# Shaping a minibinder for an AraC effector-binding domain

This site asks a binder to combine several kinds of chemistry: an exposed strand offers backbone hydrogen bonds, leucines and prolines offer nonpolar surface, and charged side chains lie close to both. The target is an AraC effector-binding domain-containing protein from Bacillaceae, and the binder has 64 residues. All structures and outcomes here are computed predictions, not measurements.

Target sequence: MSDLTLRAAETELGEFRLVGIRVLCPPDQYPDEIPLAINLLSERLTEIKGAVNSDRLVGAFKVKEDSPEEDGYWIGIEVKEFISIPDGMFSLEIPPQKYASLRHKGPNNEIKNSYRKLHSWIEEKGYKRLKNKWHIEIHHSWESIEDLDIVLLDTIA

Starting binder: MTPRERLAILQERGRELRPEEFARAAAELGFRLLQVMEQGGELVVIMEYRDGALAIARVPAPPR

A model of the two together, with the target as the first chain:
Amino acid sequence: MSDLTLRAAETELGEFRLVGIRVLCPPDQYPDEIPLAINLLSERLTEIKGAVNSDRLVGAFKVKEDSPEEDGYWIGIEVKEFISIPDGMFSLEIPPQKYASLRHKGPNNEIKNSYRKLHSWIEEKGYKRLKNKWHIEIHHSWESIEDLDIVLLDTIA
Amino acid sequence: MTPRERLAILQERGRELRPEEFARAAAELGFRLLQVMEQGGELVVIMEYRDGALAIARVPAPPR
Repeated sequence: MSDLTLRAAETELGEFRLVGIRVLCPPDQYPDEIPLAINLLSERLTEIKGAVNSDRLVGAFKVKEDSPEEDGYWIGIEVKEFISIPDGMFSLEIPPQKYASLRHKGPNNEIKNSYRKLHSWIEEKGYKRLKNKWHIEIHHSWESIEDLDIVLLDTIA
Repeated sequence: MTPRERLAILQERGRELRPEEFARAAAELGFRLLQVMEQGGELVVIMEYRDGALAIARVPAPPR
């Protein structure tokens, strides 16, 4: 990775709201199932009212779940407010949080390498990963698993 | 047992189950079948877990 725009950085986001589908799959199948889930969500995007930032989808998950209801990968679109939630979809509010960010541009099977770089940067800076808080992935592209554009956002303190 | 652990159990057992047996095993583990698709020699089984999550399992497709 020689592009300076692909370096880790600290960032903060205010609260935001997601509507979408919660996905469960066996461990280690998420690389196969998140693209499928995005396609399923894409077929239903017109059902979601109040969408903002429609050029991206947002994934959310907890690294350490405190309960079974926190298990899964939550893929959705940002909304300005919750108006009516389509059948089978979640509504989720993410609180204001601080993140370590790294943009991944490349194949799906290299995302683990990007996370390794991000985690090393977090350790080097002396931050702590907050594994029981919402971690975020901003999907700027999702139609080709060879050419993903995803911002990884590990929640930190 | 977490929902992902339940799904892994179903997926492993499902390698050897006929369709009607799979549906019963899924129900016992809290899943309701919604759709089955074939992809690359696998069956992709799309289910609902309890109150809303979309659960996905993959099992080998039967020989043609």

The starting binder pairs its third strand with the target's strand at R22 and L24, and lays its first helix alongside. Each design is made from the current lead, initially this binder. Changed positions always belong to the binder.

## A to D at position 53, I to D at 56, R to K at 58

In the third strand, A53 touches target R22 and L24, I56 meets target L24, E33 and L36, and R58 forms a salt bridge with target E33. Carrying two new aspartates and a lysine, the binder is predicted to be far weaker than the current lead. No reliable pose emerges. An acid at 56, beside target E33, may be costly.

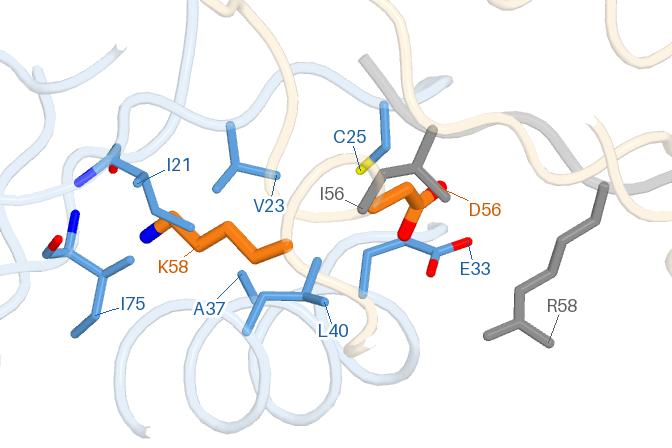
I to D at position 56 and R to K at 58, overlaid on the earlier pose, with old side chains gray, new ones orange and target residues, including V23 and E33, blue. Each close-up shows one of several predicted models, with close polar atoms joined by dashes; the text counts only contacts that most of the models share.

## L to F at position 7, L to I at 54, I to H at 56

L7, in the first helix, rests on target L24, C25 and P26, while L54 and I56 supply the strand pairing. These three changes probably leave the modelled binder attached less tightly. The binder's I54 keeps its backbone bonds, but F7 reaches only target L24, P3 loses its contacts, and H56 trades the backbone bond to target L24 for bonds to E33. Shorter pairing and a looser helix could explain the loss.

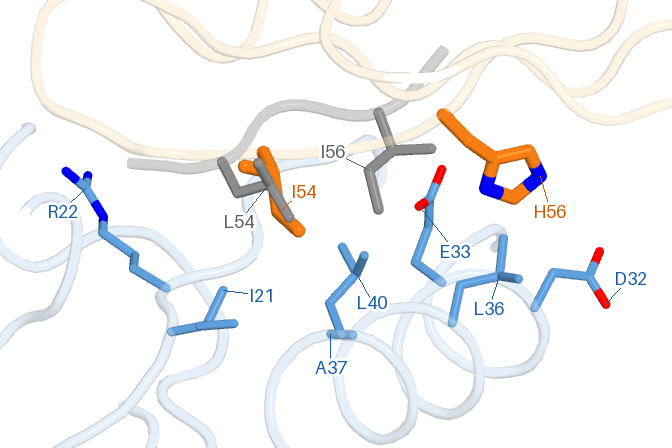
L to I at position 54 and I to H at 56, near target I21, E33 and L36.

## L to F at position 7, I to Y at 56, R to G at 58

Aromatic rings replace L7, which lies against target L24 to P26, and I56, beside target E33 and L36. Glycine replaces R58, the salt-bridge partner of target E33. With these changes present, the binder's hold is expected to loosen sharply. Its placement is uncertain, but the rings may crowd the interface while glycine destabilizes the strand.

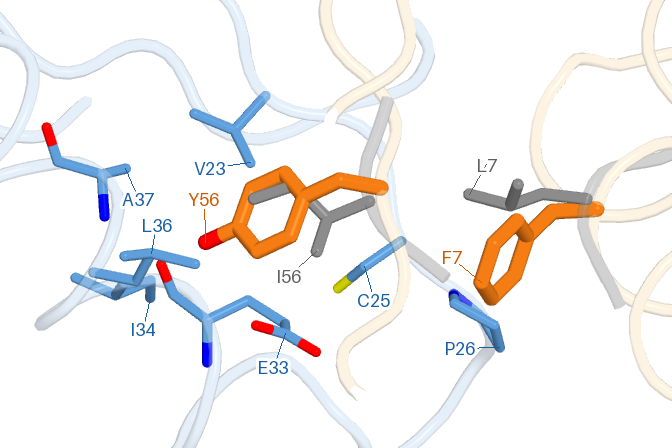
I to Y at position 56 and L to F at 7, overlaid on the earlier pose near target P26 and E33.

## P to K at position 3, Q to A at 11, M to Q at 37

In the first helix, P3 touches target L24, P68 and D71, and Q11 hydrogen-bonds to target Q29. M37, in the first strand, meets target L36. This variant is a far weaker predicted binder than the current lead. It has no dependable pose, and the cost may come from disturbing several small contacts together.

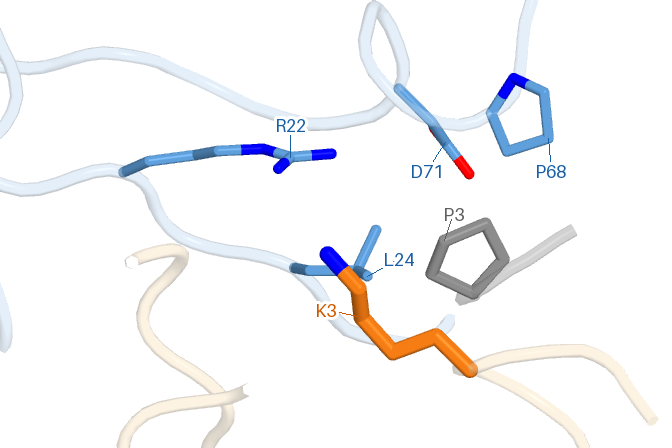
P to K at position 3, near target L24, P68 and D71.

## L to M at position 7, A to W at 55

Flexible methionine replaces L7 against target L24 to P26, and tryptophan replaces the third strand's A55, which only grazes target L24. In the prediction, the pair seems to hurt binding badly. The complex is unresolved, though there may be too little room for tryptophan beside the paired strands.

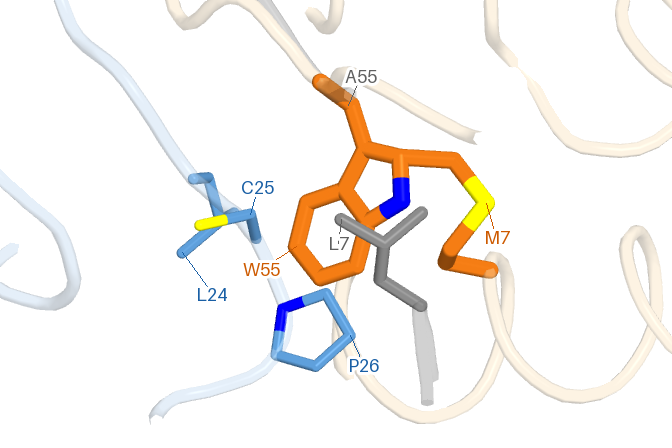
L to M at position 7 and A to W at 55, near target L24, C25 and P26.

## L to Q at position 7, A to L at 55

The same two residues by target L24 now become a polar glutamine and a leucine. Carrying both, the binder is predicted to be weaker than the current lead. No trustworthy contacts can be read, but an amide is plausibly a poor substitute for leucine on this nonpolar patch.

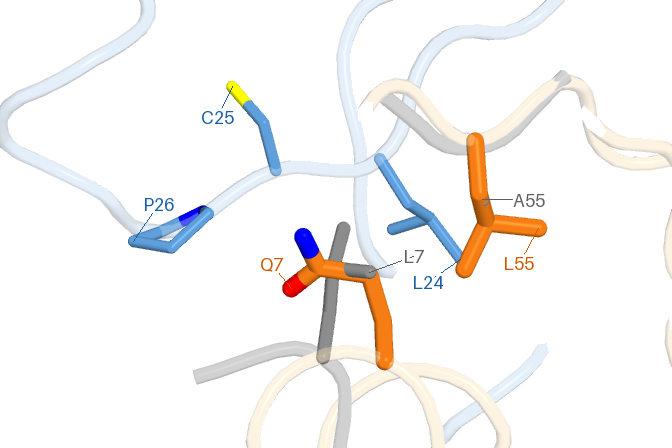
L to Q at position 7 and A to L at 55, near target L24, C25 and P26.

## P to D at position 3, L to K at 54

Charges replace P3, next to target D71, and L54, whose backbone pairs with target R22 and L24. The changes probably leave the modelled binder holding far less tightly, and it finds no clear placement. Aspartate may repel target D71, while lysine would bring a charge toward nonpolar target I21 and L40.

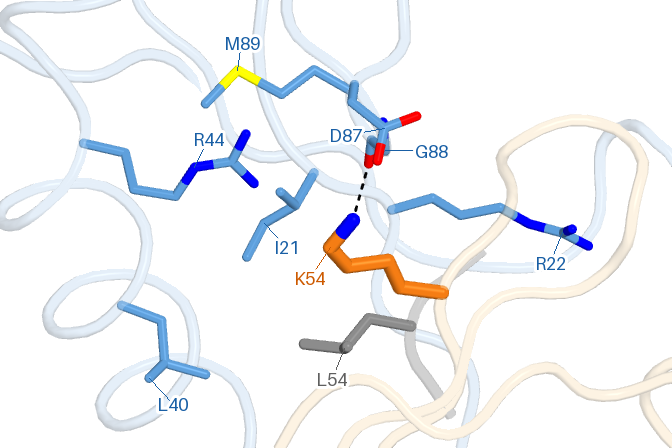
L to K at position 54, near target I21, R22 and L40.

## T to H at position 2, P to Q at 3, A to W at 53

T2, just before the first helix, brushes target D71. P3 touches target L24, P68 and D71, and A53 sits against target R22 and L24. With all three replaced, the hold is expected to loosen. The pose is uncertain, so crowding by tryptophan is only one possible cause.

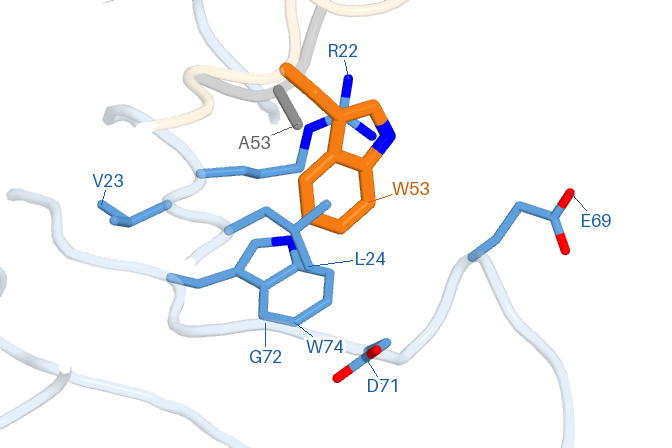
A to W at position 53, near target R22, L24 and W74.

## G to L at position 14, A to S at 53

G14, in the first helix, has no lasting target contact, while A53 lies against target R22 and L24. The leucine and serine variant is a stronger predicted binder and becomes the current lead. S53 hydrogen-bonds to target R22. The binder's P3 loses its contacts, but T2 meets target P68, and R4 gains target P27 and a hydrogen bond to the target's C25 backbone. These bonds may help, as may leucine's greater liking for helices, though neither change is tested alone.

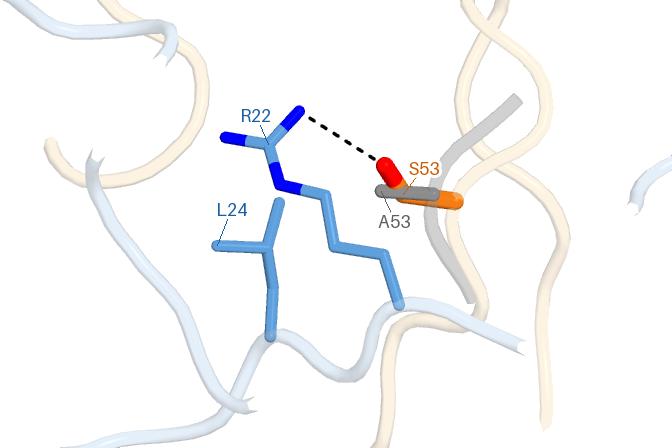
A to S at position 53, near target R22 and L24.

## Q to N at position 11, A to L at 55, I to V at 56

Q11 now only skims target P26 and Q29, and A55 grazes target L24. I56 nestles against target E33 and L36. These changes seem to hurt predicted binding greatly, leaving no reliable pose. Valine may underfill the space at 56, and leucine may be too large at 55.

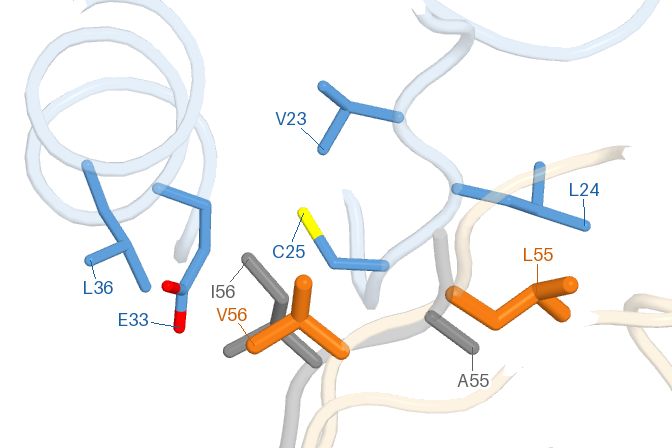
I to V at position 56 and A to L at 55, near target L24, E33 and L36.

## V to T at position 44, L to E at 54

V44, in the second strand, lightly touches target L36, and the L54 side chain rests on target L40. Carrying polar replacements at both, the binder is predicted to be far weaker than the current lead. Its position is undefined. As with lysine at 54, the likely problem is a charge in nonpolar surroundings.

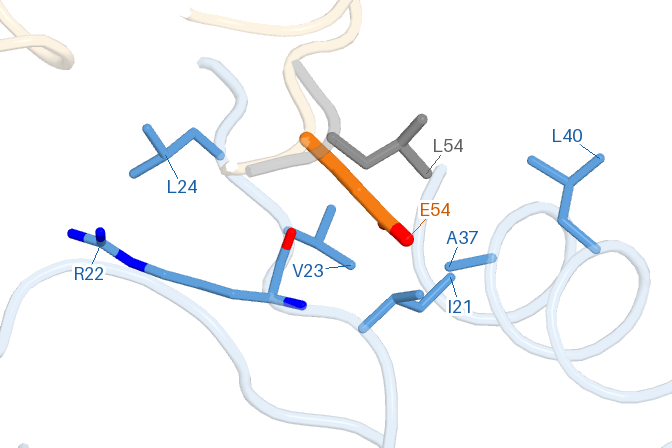
L to E at position 54, overlaid on the earlier pose near target I21, A37 and L40.

## A to R at position 27, Q to R at 35, A to V at 57

A27 in the second helix and Q35 in the first strand make no consistent target contact, and A57 in the third strand just reaches target Q29. The changes probably leave the modelled binder holding more tightly, and this design becomes the current lead. V57 settles on target P26, R35 brushes target L40, and R27 stays out of contact. Valine's added nonpolar packing is a plausible cause, although the arginines may contribute.

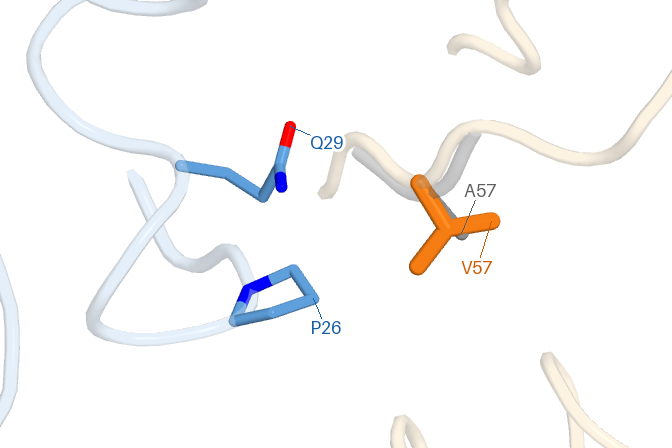
A to V at position 57, near target P26 and Q29.

## R to M at position 4, Q to M at 11

R4, in the first helix, hydrogen-bonds to target C25 and Y30, touches target P27 and forms a salt bridge with target D71. Q11 skims target P26. With methionine at both, the hold is expected to loosen greatly. M4 lies on target L24 and C25, M11 meets target P26, and L7 loses target L24. Nonpolar contact apparently cannot replace arginine's polar network.

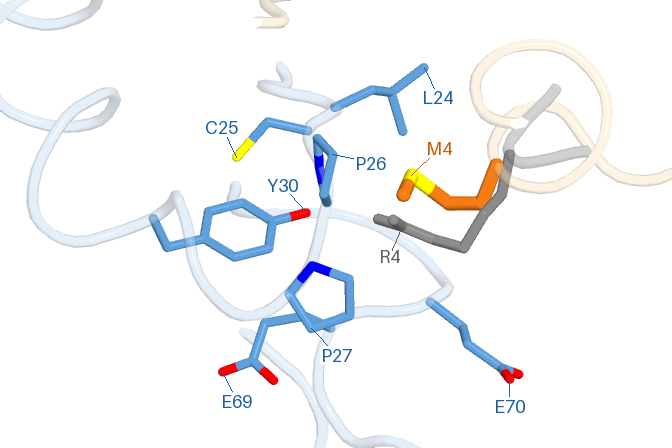
R to M at position 4, near target L24, C25 and Y30.

## R to K at position 35, E to Q at 42

R35 makes only glancing contact with target L40, and E42, in the second strand, has no regular target partner. This variant is about the same in predicted binding as the current lead, which stays in place. Neither new residue steadily engages the target, suggesting that these peripheral positions tolerate conservative changes.

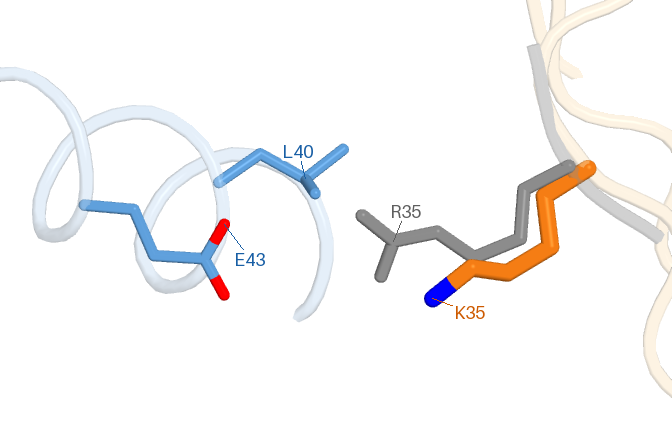
R to K at position 35, near target L40 and E43.

## R to K at position 4, I to M at 46, S to K at 53

R4 bonds to target C25, Y30 and D71. I46, in the second strand, covers target L36 and L40, and S53 adjoins target R22 and L24. Together the changes seem to hurt computed binding severely, and no clear pose remains. Lysine at 4 may lack arginine's hydrogen-bonding reach, while lysine at 53 may repel target R22.

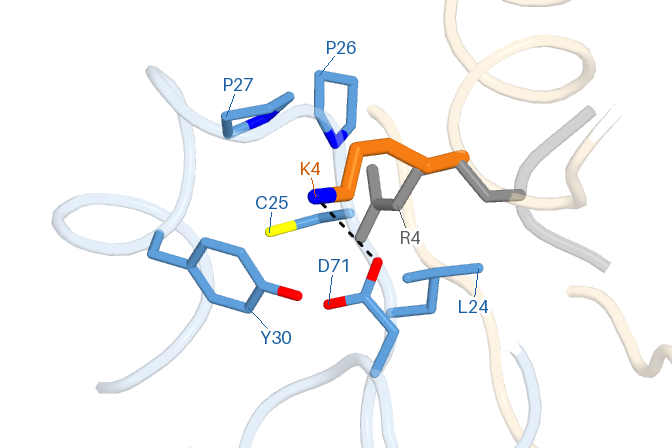
R to K at position 4, near target C25, Y30 and D71.

## L to R at position 7, M to R at 37, A to V at 55

L7 covers target L24 and C25, while M37 and A55 graze target L36 and L24 respectively. Carrying two arginines and a valine here, the binder is predicted to be far weaker. V55 presses on target L24, but R7 touches only target P26, R37 has no lasting contact, and R4 loses target C25, P27 and Y30. A charge at 7 may dislodge the helix and its arginine anchor.

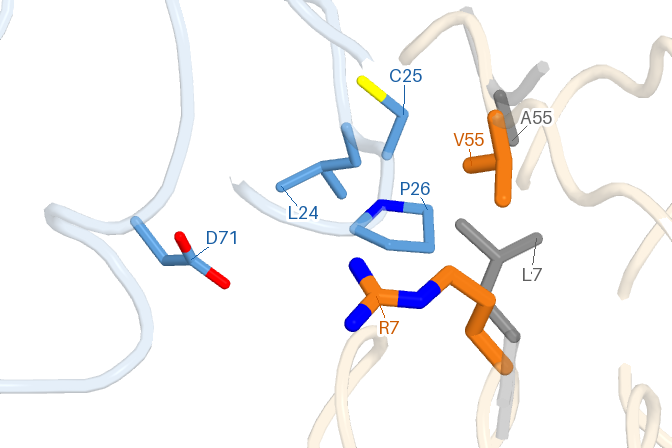
L to R at position 7 and A to V at 55, near target L24, C25 and P26.

## T to V at position 2, R to I at 4, V to Y at 44

T2 rests on target P68, R4 bonds to target C25, Y30 and D71, and V44 skims target E33 and L36. The changes probably leave the modelled binder attached far less tightly. V2 meets target P68 and E69, and Y44 lies against target E33 and L36, but I4 merely touches target C25. Losing arginine's bonds appears to outweigh the added packing.

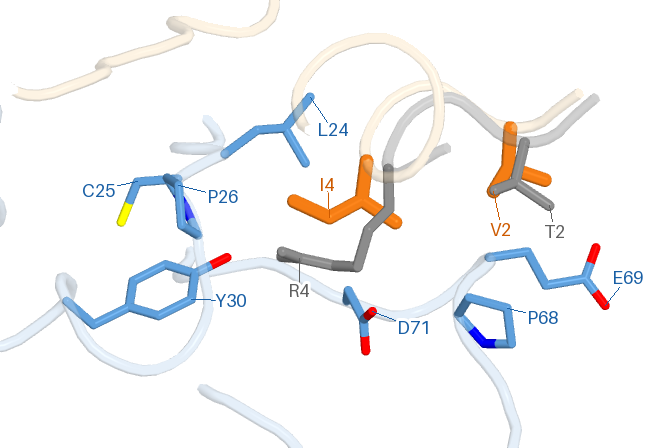
R to I at position 4 and T to V at 2, near target C25, P68 and D71.

## L to V at position 7, L to F at 54

A smaller side chain replaces L7 on target L24 and C25, and a larger one replaces L54 on target A37 and L40. With both present, the hold is expected to loosen sharply. F54 keeps the strand pairing but exchanges target A37 for I21, V7 exchanges target L24 for P26, and R4 loses its hydrogen bonds to target C25 and Y30. Shape seems to matter even when both residues remain nonpolar.

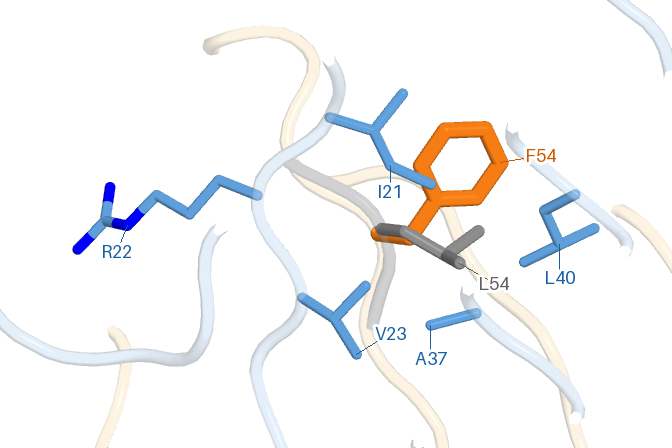
L to F at position 54, near target I21, A37 and L40.

## The resulting binder

The best design overall is: MTPRERLAILQERLRELRPEEFARAARELGFRLLRVMEQGGELVVIMEYRDGSLAIVRVPAPPR

It carries G to L at position 14, A to R at 27, Q to R at 35, A to S at 53 and A to V at 57. Its predicted binding is far better than the starting binder's, and its interface is modelled with confidence.

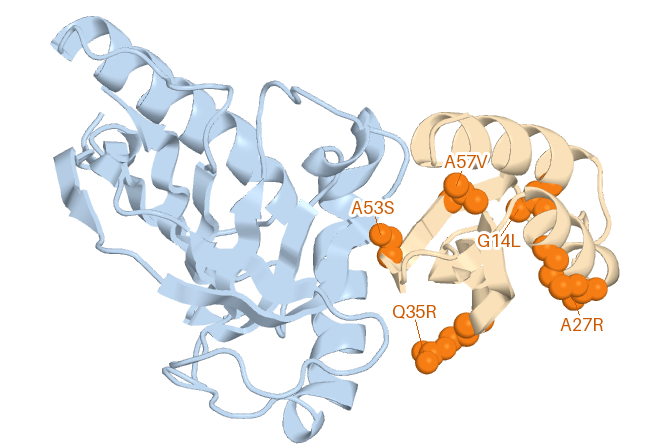
The final complex, with the target pale blue, the binder pale orange and side chains that differ from the start as orange spheres.

## What this target wants

The predictions favor a strand whose backbone at binder positions 54 and 56 pairs with target R22 and L24. Medium-sized aliphatic side chains, the binder's I46, L54 and I56, cover the target helix around L36, A37 and L40. On the binder's first helix, they favor arginine at 4 for its bonds to target C25, Y30 and D71, with leucine at 7 on target L24 and C25.

Around this core, the favored binder has a small residue at 53, alanine at 55 and valine at 57 against target P26. Its D51 and R58 form salt bridges with target R22 and E33 respectively.

Since every design combines changes, preferences at single positions remain inferences. The predictions argue against replacing the binder's R4 or L7, placing charges at 53, 54 or 56, and adding bulky rings anywhere from 53 to 56.